User: Here are a bacterial histidine kinase and an antibody Fv, numbered sequentially along each chain. How does the Fv sit on it?

Target: MPRISDKVATAVYRITQESLTNVARHSGASRVDVFLRADDGALLLTVEDDGRGFDPDRLGESGGLGVIGMRERASLIGGTLSIGSRPGGGVRIDLNVPLDVAQGEPA

Starting design: VH: QVQLQESGPGLVKPSETLSLTCAVSGYSITSGQYWGWIRQPPGKGLEWIGSIYYNGRTYYNPSLKSRVTISVDTSKNQFSLKLSSVTAADTAVYYCAGSGEFSRYFDNWGQGTLVTVSS VL: QSVLTQPPSVSAAPGQKVTISCSGSSSSLRYPRVSWYQQLPGTAPKLLIYDNSWRPSGIPDRFSGSKSGTSATLGITGLQTGDEADYYCGTLNSRNRWVFGGGTKLEIK

Predicted starting complex, target first:
Amino acid sequence: MPRISDKVATAVYRITQESLTNVARHSGASRVDVFLRADDGALLLTVEDDGRGFDPDRLGESGGLGVIGMRERASLIGGTLSIGSRPGGGVRIDLNVPLDVAQGEPA
Amino acid sequence: QVQLQESGPGLVKPSETLSLTCAVSGYSITSGQYWGWIRQPPGKGLEWIGSIYYNGRTYYNPSLKSRVTISVDTSKNQFSLKLSSVTAADTAVYYCAGSGEFSRYFDNWGQGTLVTVSS
Amino acid sequence: QSVLTQPPSVSAAPGQKVTISCSGSSSSLRYPRVSWYQQLPGTAPKLLIYDNSWRPSGIPDRFSGSKSGTSATLGITGLQTGDEADYYCGTLNSRNRWVFGGGTKLEIK
């Protein structure tokens, strides 16, 4: 695992925390998987559950999932957040942070 | 309904800059995950040119050697492609495409516009 | 740079089935979600499969997708002449760059 700035580490922690809160409060899931890895020049976080999911065409506005806040946290550290779901298919989030940003080298 | 429409000159002279605009209707461009340009030379496959993400970050195909600039104009709900120093090899159908708020795929495509690079 | 490899063409008779493969690396295929696009002659590509195996509304269930390791497969059963098209796999890789496969032309004989 490459060295990660405190700002990036905090954002990753907060996004993971919010994702797990969504699993606990909304998903009905029996399992959640969290992966954090560095590969191909990026720091990658995946959080995926086996819960009820949602219809992405019906959830055009983020209400109770905190998606806007998580995407803003990702943006502040130079990363991007993606979410995938379908009814009965659980929810998966992916956070992608380029390593030159994640390592916190001075600008 | 989300619709994407390419516009721009269909003929560009060698060494000049290819400039295209994609108008997005039925959806706020700031709500999508990312917006991209893809081209297809006649008889060939799809080649991703680059994308611009919701946070303004751009990612480009390395093979295009920084000849590419993609930008967004949120007031017009449009995004644009500039490809500088074109040659005949840049002749292709150019598509704009985008993702919805939660998508990791291109779920909306423009109809495509042929751009020919010729003297 | 990451490459997604597809066979250049496949062919089968109406009513039969076919599979189209897409292979890549961990960063271009194993970890990213795979999507598939159908391009009918003279038209723009259209999303056919997303998130490895899910169908958008309006895509019949004779189209299926799967992924294992660094390989993904598009399956088409009950082939119809209207399925004659080019098919592309694509991923958003770990560096937020799109990668498309080279495309597979499906011929129905």

Model: It lies across the target's strands and a neighbouring helix. Heavy-chain loops meet target R71 and the G78 to I83 stretch, while light-chain loops reach target R37, D40, R92 and N96. All structures and binding effects here are computed predictions, not measurements.

User: The first step changes heavy-chain Y to S at position 53, and light-chain S to N at position 27 and N to Y at position 96. Y53 rests on target T80, S27 grazes target D39 and D40, and light-chain N96 hydrogen-bonds to T80. Does the Fv bind more or less avidly?

Model: Apparently neither; predicted binding is about unchanged, so the parent sequence stays. S53 only brushes target T80 and N27 makes no lasting contact, but Y96 leans on T80, perhaps compensating.

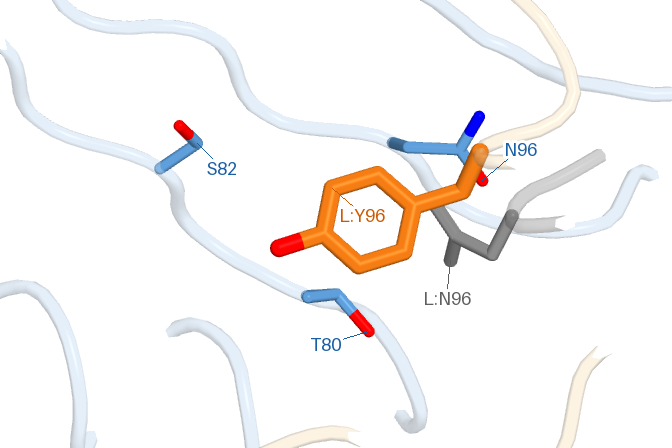
Light-chain N to Y at position 96 near target T80 and N96, with the old side chain gray, the new orange and the target blue. Throughout, dashed lines are the polar contacts of just the one model drawn; some don't hold up in repeat predictions, and the text doesn't count them.

User: Take heavy-chain Q to Y at position 33 and R to S at position 104, with light-chain R to G at position 33. Q33 hydrogen-bonds to target R71, R104 pairs with target D94, and R33 lies against target R92. Would that mature affinity?

Model: No, predicted affinity erodes, and no reliable pose emerges. Losing the salt bridge may contribute, but the replacements cannot be judged separately.

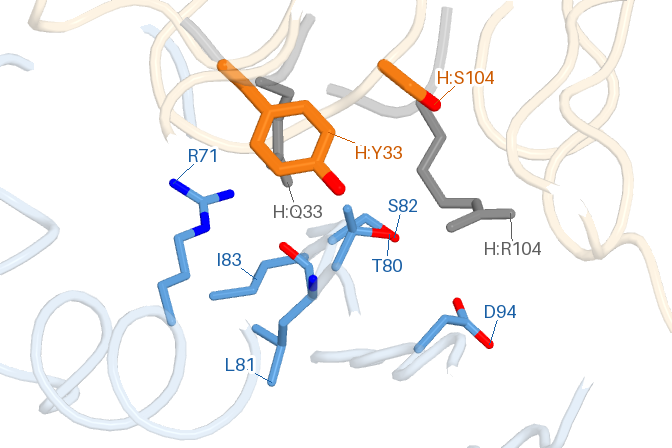
Heavy-chain Q to Y at position 33 and R to S at position 104, with target R71, S82 and D94.

User: How is recognition affected by light-chain R to Y at position 33 and W to Q at position 54? The old residues touch target R92 and G89, respectively.

Model: Predicted recognition suffers badly, and the docking becomes uncertain. Any relief of repulsion between the arginines seems insufficient, perhaps because glutamine cannot match tryptophan's broad face.

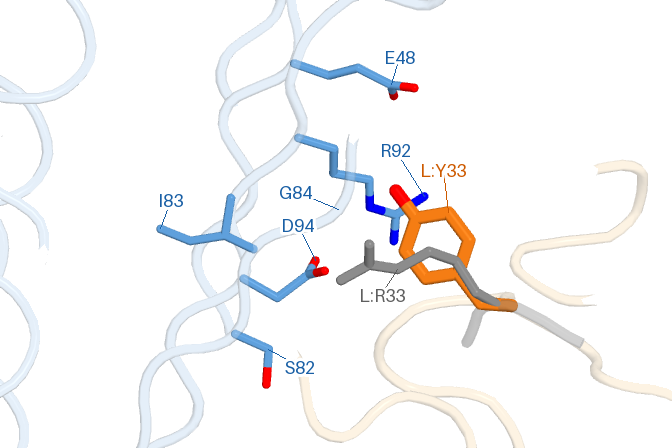
Light-chain R to Y at position 33, overlaid on the parent pose near target R92 and D94.

User: Light-chain Y31, in CDR-L1, rests on target R37, and its backbone hydrogen-bonds to target R92. What would you expect from Y to Q at position 31?

Model: Expect roughly unchanged binding; the parent sequence stays. Q31 merely skims target T46 and R92, suggesting that the ring's contact matters little.

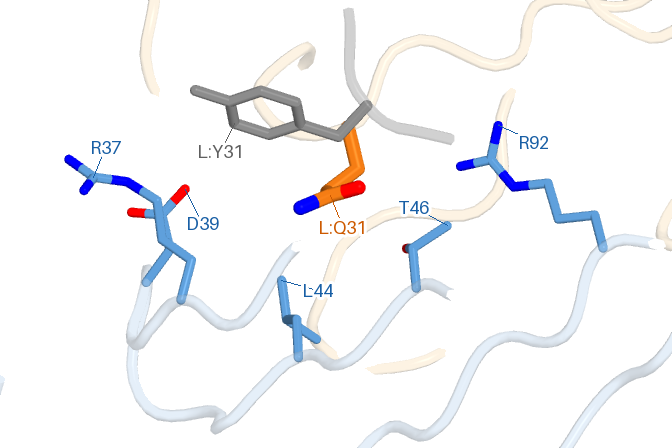
Light-chain Y to Q at position 31 beside target R37, T46 and R92.

User: Characterise heavy-chain N to M at position 55. This CDR-H2 asparagine hydrogen-bonds to the backbone of target G79.

Model: Binding is predicted to be impaired, with no dependable pose. Methionine's side chain cannot donate that hydrogen bond, which probably helps locate the loop.

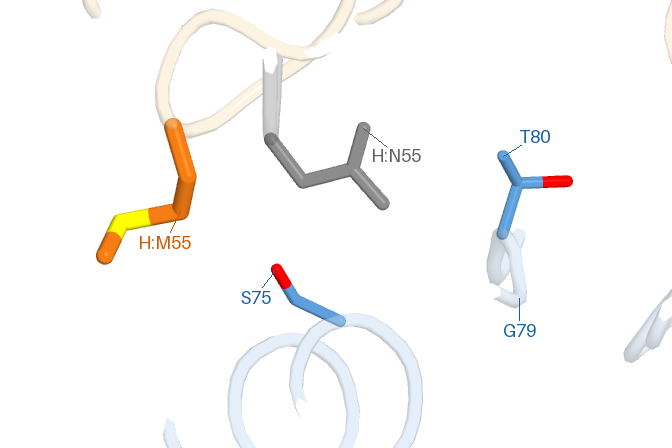
Heavy-chain N to M at position 55 beside target S75, G79 and T80.

User: Heavy-chain E101, in CDR-H3, forms a salt bridge with target R71. After E to P at position 101, is binding more or less avid?

Model: More avid, the prediction says, and this becomes the parent sequence. Proline hardly touches R71, and heavy-chain Q33 also loses its bond there. However, heavy-chain F102 now lies against R71 and forms a backbone hydrogen bond with target I83. Proline's restricted backbone may hold the loop in a shape worth more than the salt bridge.

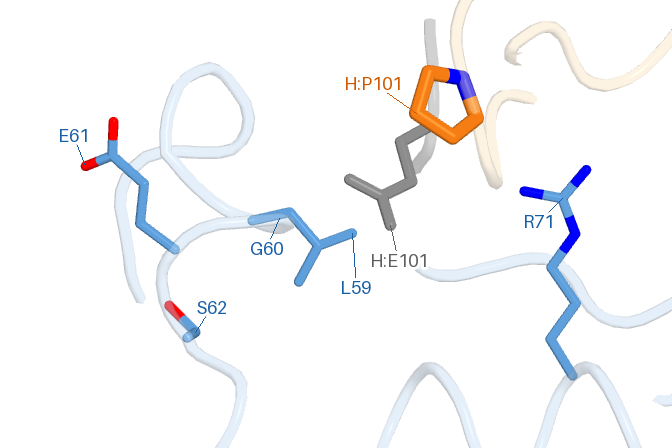
Heavy-chain E to P at position 101 near target S62 and R71.

User: Would heavy-chain F to M at position 102 with light-chain W to D at position 54 be affinity-maturing? F102 nestles among target L59, V67, R71 and I83, and W54 covers target R86 and G89.

Model: No, predicted affinity falls sharply, and the model cannot settle on a pose. Removing aromatic surface from both chains plausibly costs too much packing.

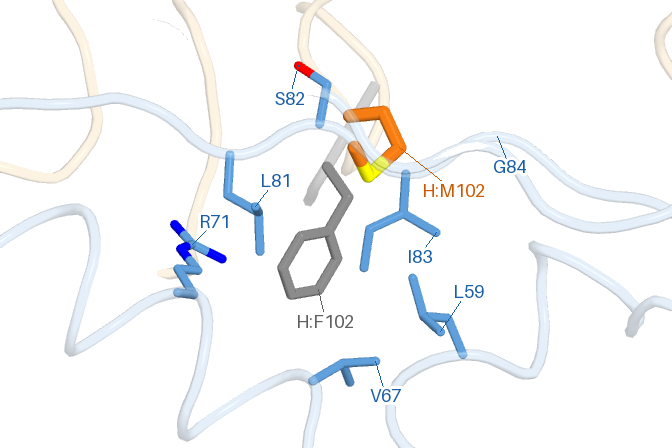
Heavy-chain F to M at position 102, overlaid on the parent pose among target L59, V67, R71 and I83.

User: Help me understand light-chain R to H at position 33 with N to T at position 96. R33 now bonds to the backbone of target S82 and R92 and pairs with target D94, while light-chain N96 bonds to target T80.

Model: Modelled recognition suffers, and the pose shifts. H33 retains only packing on target R92, T96 bonds to target N96 instead, and heavy-chain F102 loses its backbone bond to target I83. Shorter, mostly neutral histidine probably cannot sustain arginine's network.

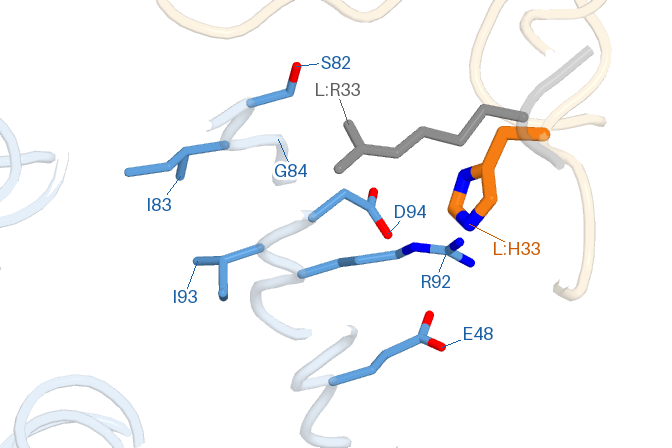
Light-chain R to H at position 33 near target S82, R92 and D94.

User: What would you expect from heavy-chain Q to R at position 33, N to G at position 55 and Y to K at position 59? Q33 hydrogen-bonds to target L81 and S82, N55 bonds to target G79, and Y59 grazes target G78 and P98.

Model: Expect much weaker binding, without a trustworthy pose. Glycine removes the amide, and added positive charge may sit poorly near target R71, though neither cause is isolated.

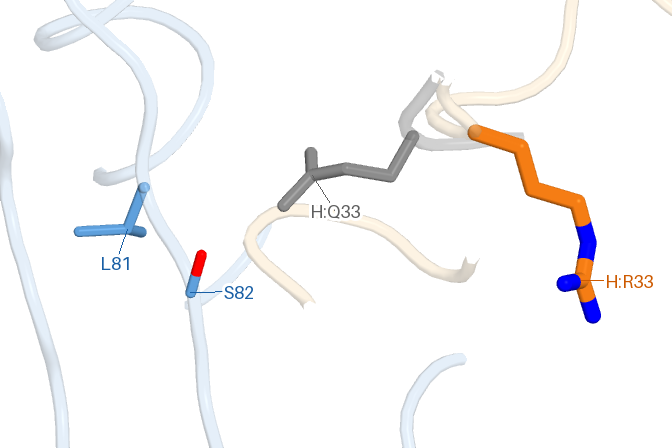
Heavy-chain Q to R at position 33, overlaid on the parent pose beside target L81 and S82.

User: Characterise heavy-chain G to D at position 32 with light-chain R to H at position 33 and R to Y at position 95. G32's backbone bonds to target R71, while R33 and R95 pair with target D94 and D40, respectively.

Model: Predicted binding is severely impaired, and the placement is unreliable. Both salt bridges are presumably forfeited, and aspartate may crowd the space glycine leaves.

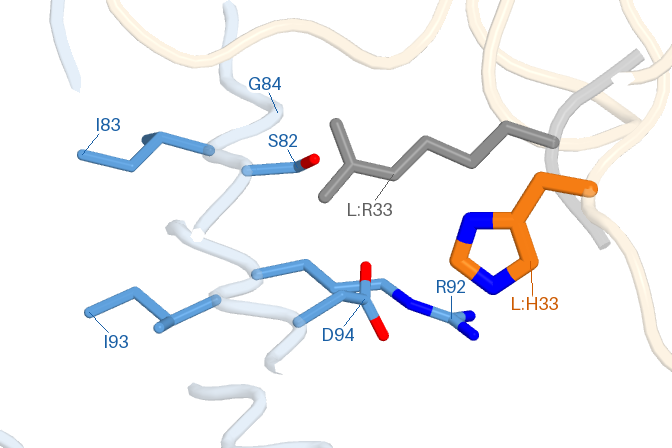
Light-chain R to H at position 33 with target I83, R92 and D94.

User: Next come heavy-chain F to T at position 102 and S to Y at position 103. F102 has its hydrophobic contacts and backbone bond to target I83, while S103 scarcely meets target S82. More or less avid?

Model: More avid in the model, so both enter the parent sequence. The pose shifts: T102 settles against target F54 and P56, while Y103 covers S82 and takes over the backbone bond to I83. Moving the ring along CDR-H3 may fit this strand better, but the credit belongs to the pair.

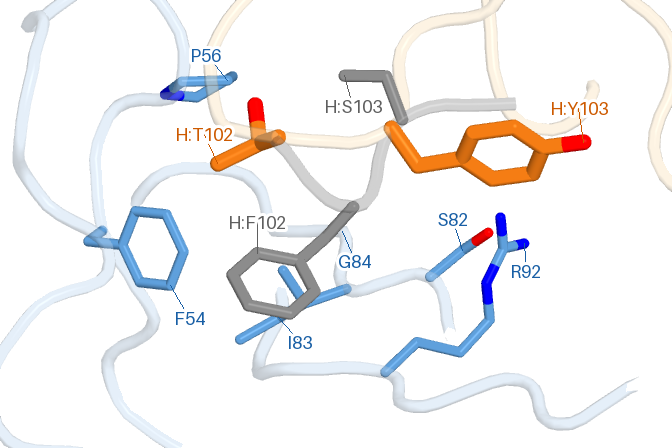
An overlay of heavy-chain F to T at position 102 and S to Y at position 103, near target F54, P56, S82 and I83.

User: Would heavy-chain Y to L at position 54, T to I at position 102 and R to S at position 104 mature affinity? Y54 rests on target R71 and bonds to the backbone of target L81, T102 touches target F54 and P56, and R104 now pairs with target D57.

Model: No, computed affinity drops steeply, leaving no convincing pose. Leucine lacks the hydroxyl and serine the charge, so lost polar anchors are a plausible cause.

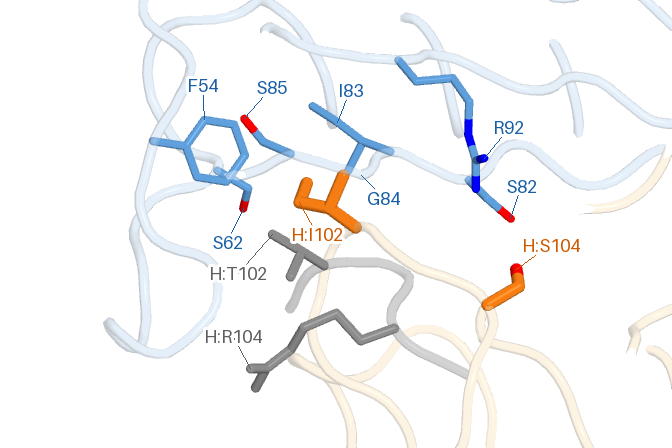
Heavy-chain T to I at position 102 and R to S at position 104, overlaid on the parent pose near target F54 and I83.

User: What happens to recognition with heavy-chain Q to Y at position 33 and light-chain N to L at position 96? Q33 touches target S82 and bonds to the backbone of target I83, while light-chain N96 bonds to target T80 and N96.

Model: Predicted recognition suffers greatly, with no clear docking. These side chains may be hard to accommodate in this particular sequence.

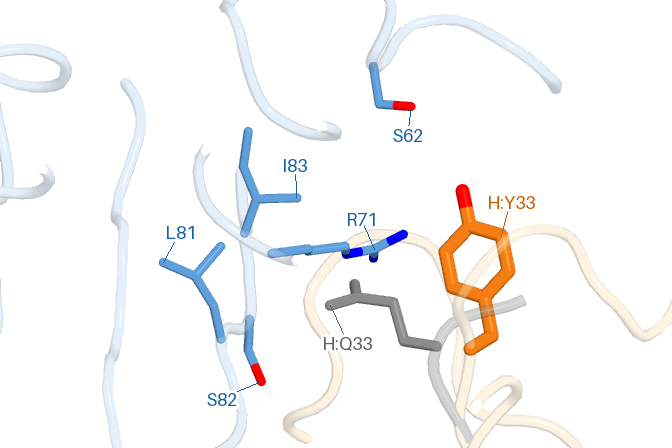
Heavy-chain Q to Y at position 33, overlaid on the parent pose near target L81, S82 and I83.

User: What would you expect from heavy-chain Y to H at position 54 and R to D at position 57? They hydrogen-bond to the backbone of target L81 and G78, respectively.

Model: Expect far weaker binding; the pose is again doubtful. Histidine has less reach, and aspartate cannot donate to a backbone carbonyl, so CDR-H2 probably loses its hold.

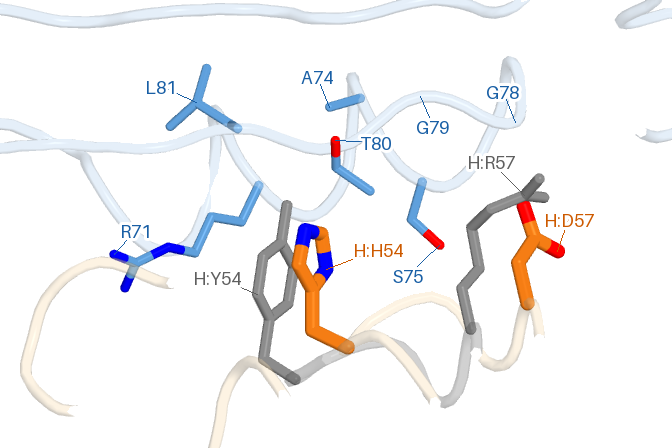
Heavy-chain Y to H at position 54 and R to D at position 57, beside target R71, G78 and L81.

User: Characterise heavy-chain Q to Y at position 33 and Y to Q at position 105, with light-chain N to L at position 96. Q33 meets target S82 and I83, Y105 brushes target R92, and light-chain N96 bonds to target T80 and N96.

Model: Predicted binding improves, and all three join the parent sequence. Y33 hydrogen-bonds to target T80 and lies along T80 to S82, L96 rests on target N96, and heavy-chain G32 and Y54 gain bonds to target R71. The same replacements without Q105 fare badly, so it makes the difference in this combination. Since it has no stable target contact, the contacts do not explain why; it may give neighbouring loops room.

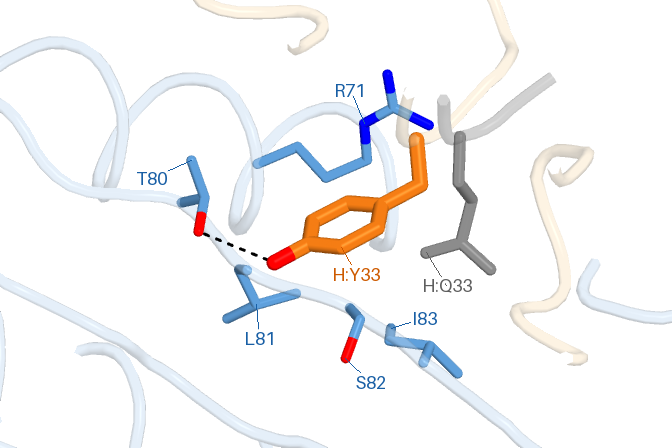
Heavy-chain Q to Y at position 33 beside target T80, L81 and S82.

User: Take heavy-chain Y to N at position 103 and light-chain R to K at position 33. Y103 covers target S82 and bonds to target I83, and R33 pairs with target D94. More or less avid?

Model: Much less avid, by prediction. N103 keeps the backbone bond but trades packing on S82 for a hydrogen bond. K33 loses the salt bridge while remaining near positively charged target R92. Either loss could matter.

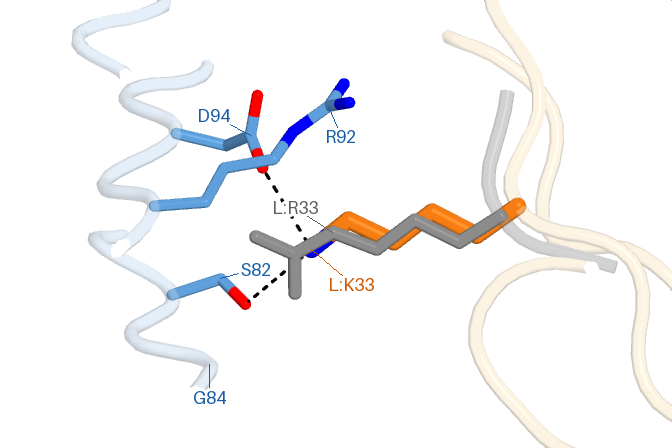
Light-chain R to K at position 33 near target R92 and D94.

User: Which design comes out best?

Model: The one with heavy-chain Y33, P101, T102, Y103 and Q105 and light-chain L96. It has a confidently modelled interface and is predicted to bind far better than the start.

Final design: VH: QVQLQESGPGLVKPSETLSLTCAVSGYSITSGYYWGWIRQPPGKGLEWIGSIYYNGRTYYNPSLKSRVTISVDTSKNQFSLKLSSVTAADTAVYYCAGSGPTYRQFDNWGQGTLVTVSS VL: QSVLTQPPSVSAAPGQKVTISCSGSSSSLRYPRVSWYQQLPGTAPKLLIYDNSWRPSGIPDRFSGSKSGTSATLGITGLQTGDEADYYCGTLNSRLRWVFGGGTKLEIK

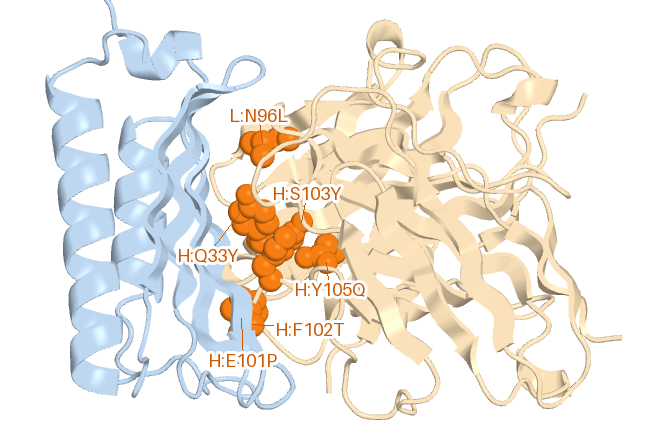
The whole final complex, with the target pale blue, the binder pale orange and side chains differing from the start as orange spheres.

User: What does this target want from a binder?

Model: The predictions favor covering target T80 to I83 with tyrosines at heavy-chain 33 and 103, with a backbone bond to I83. Behind these they favor heavy-chain P101, T102 beside Y103, and Q105 alongside Y33 and light-chain L96. Heavy-chain Y54, N55 and R57 supply hydrogen-bond donors for the target backbone around G78 to L81, while CDR-H1 backbone engages target R71.

They also favor arginines facing the target's aspartates: heavy-chain 104 at D57, light-chain 33 at D94 and light-chain 95 at D40. Light-chain W54 provides a broad face for target R86 and G89, whereas light-chain 31 seems tolerant early on.

Avoid methionine at heavy-chain 55, and be wary of removing those donors, arginines or the tryptophan. Even lysine at light-chain 33 accompanies a predicted loss, though most of this evidence comes from combined replacements.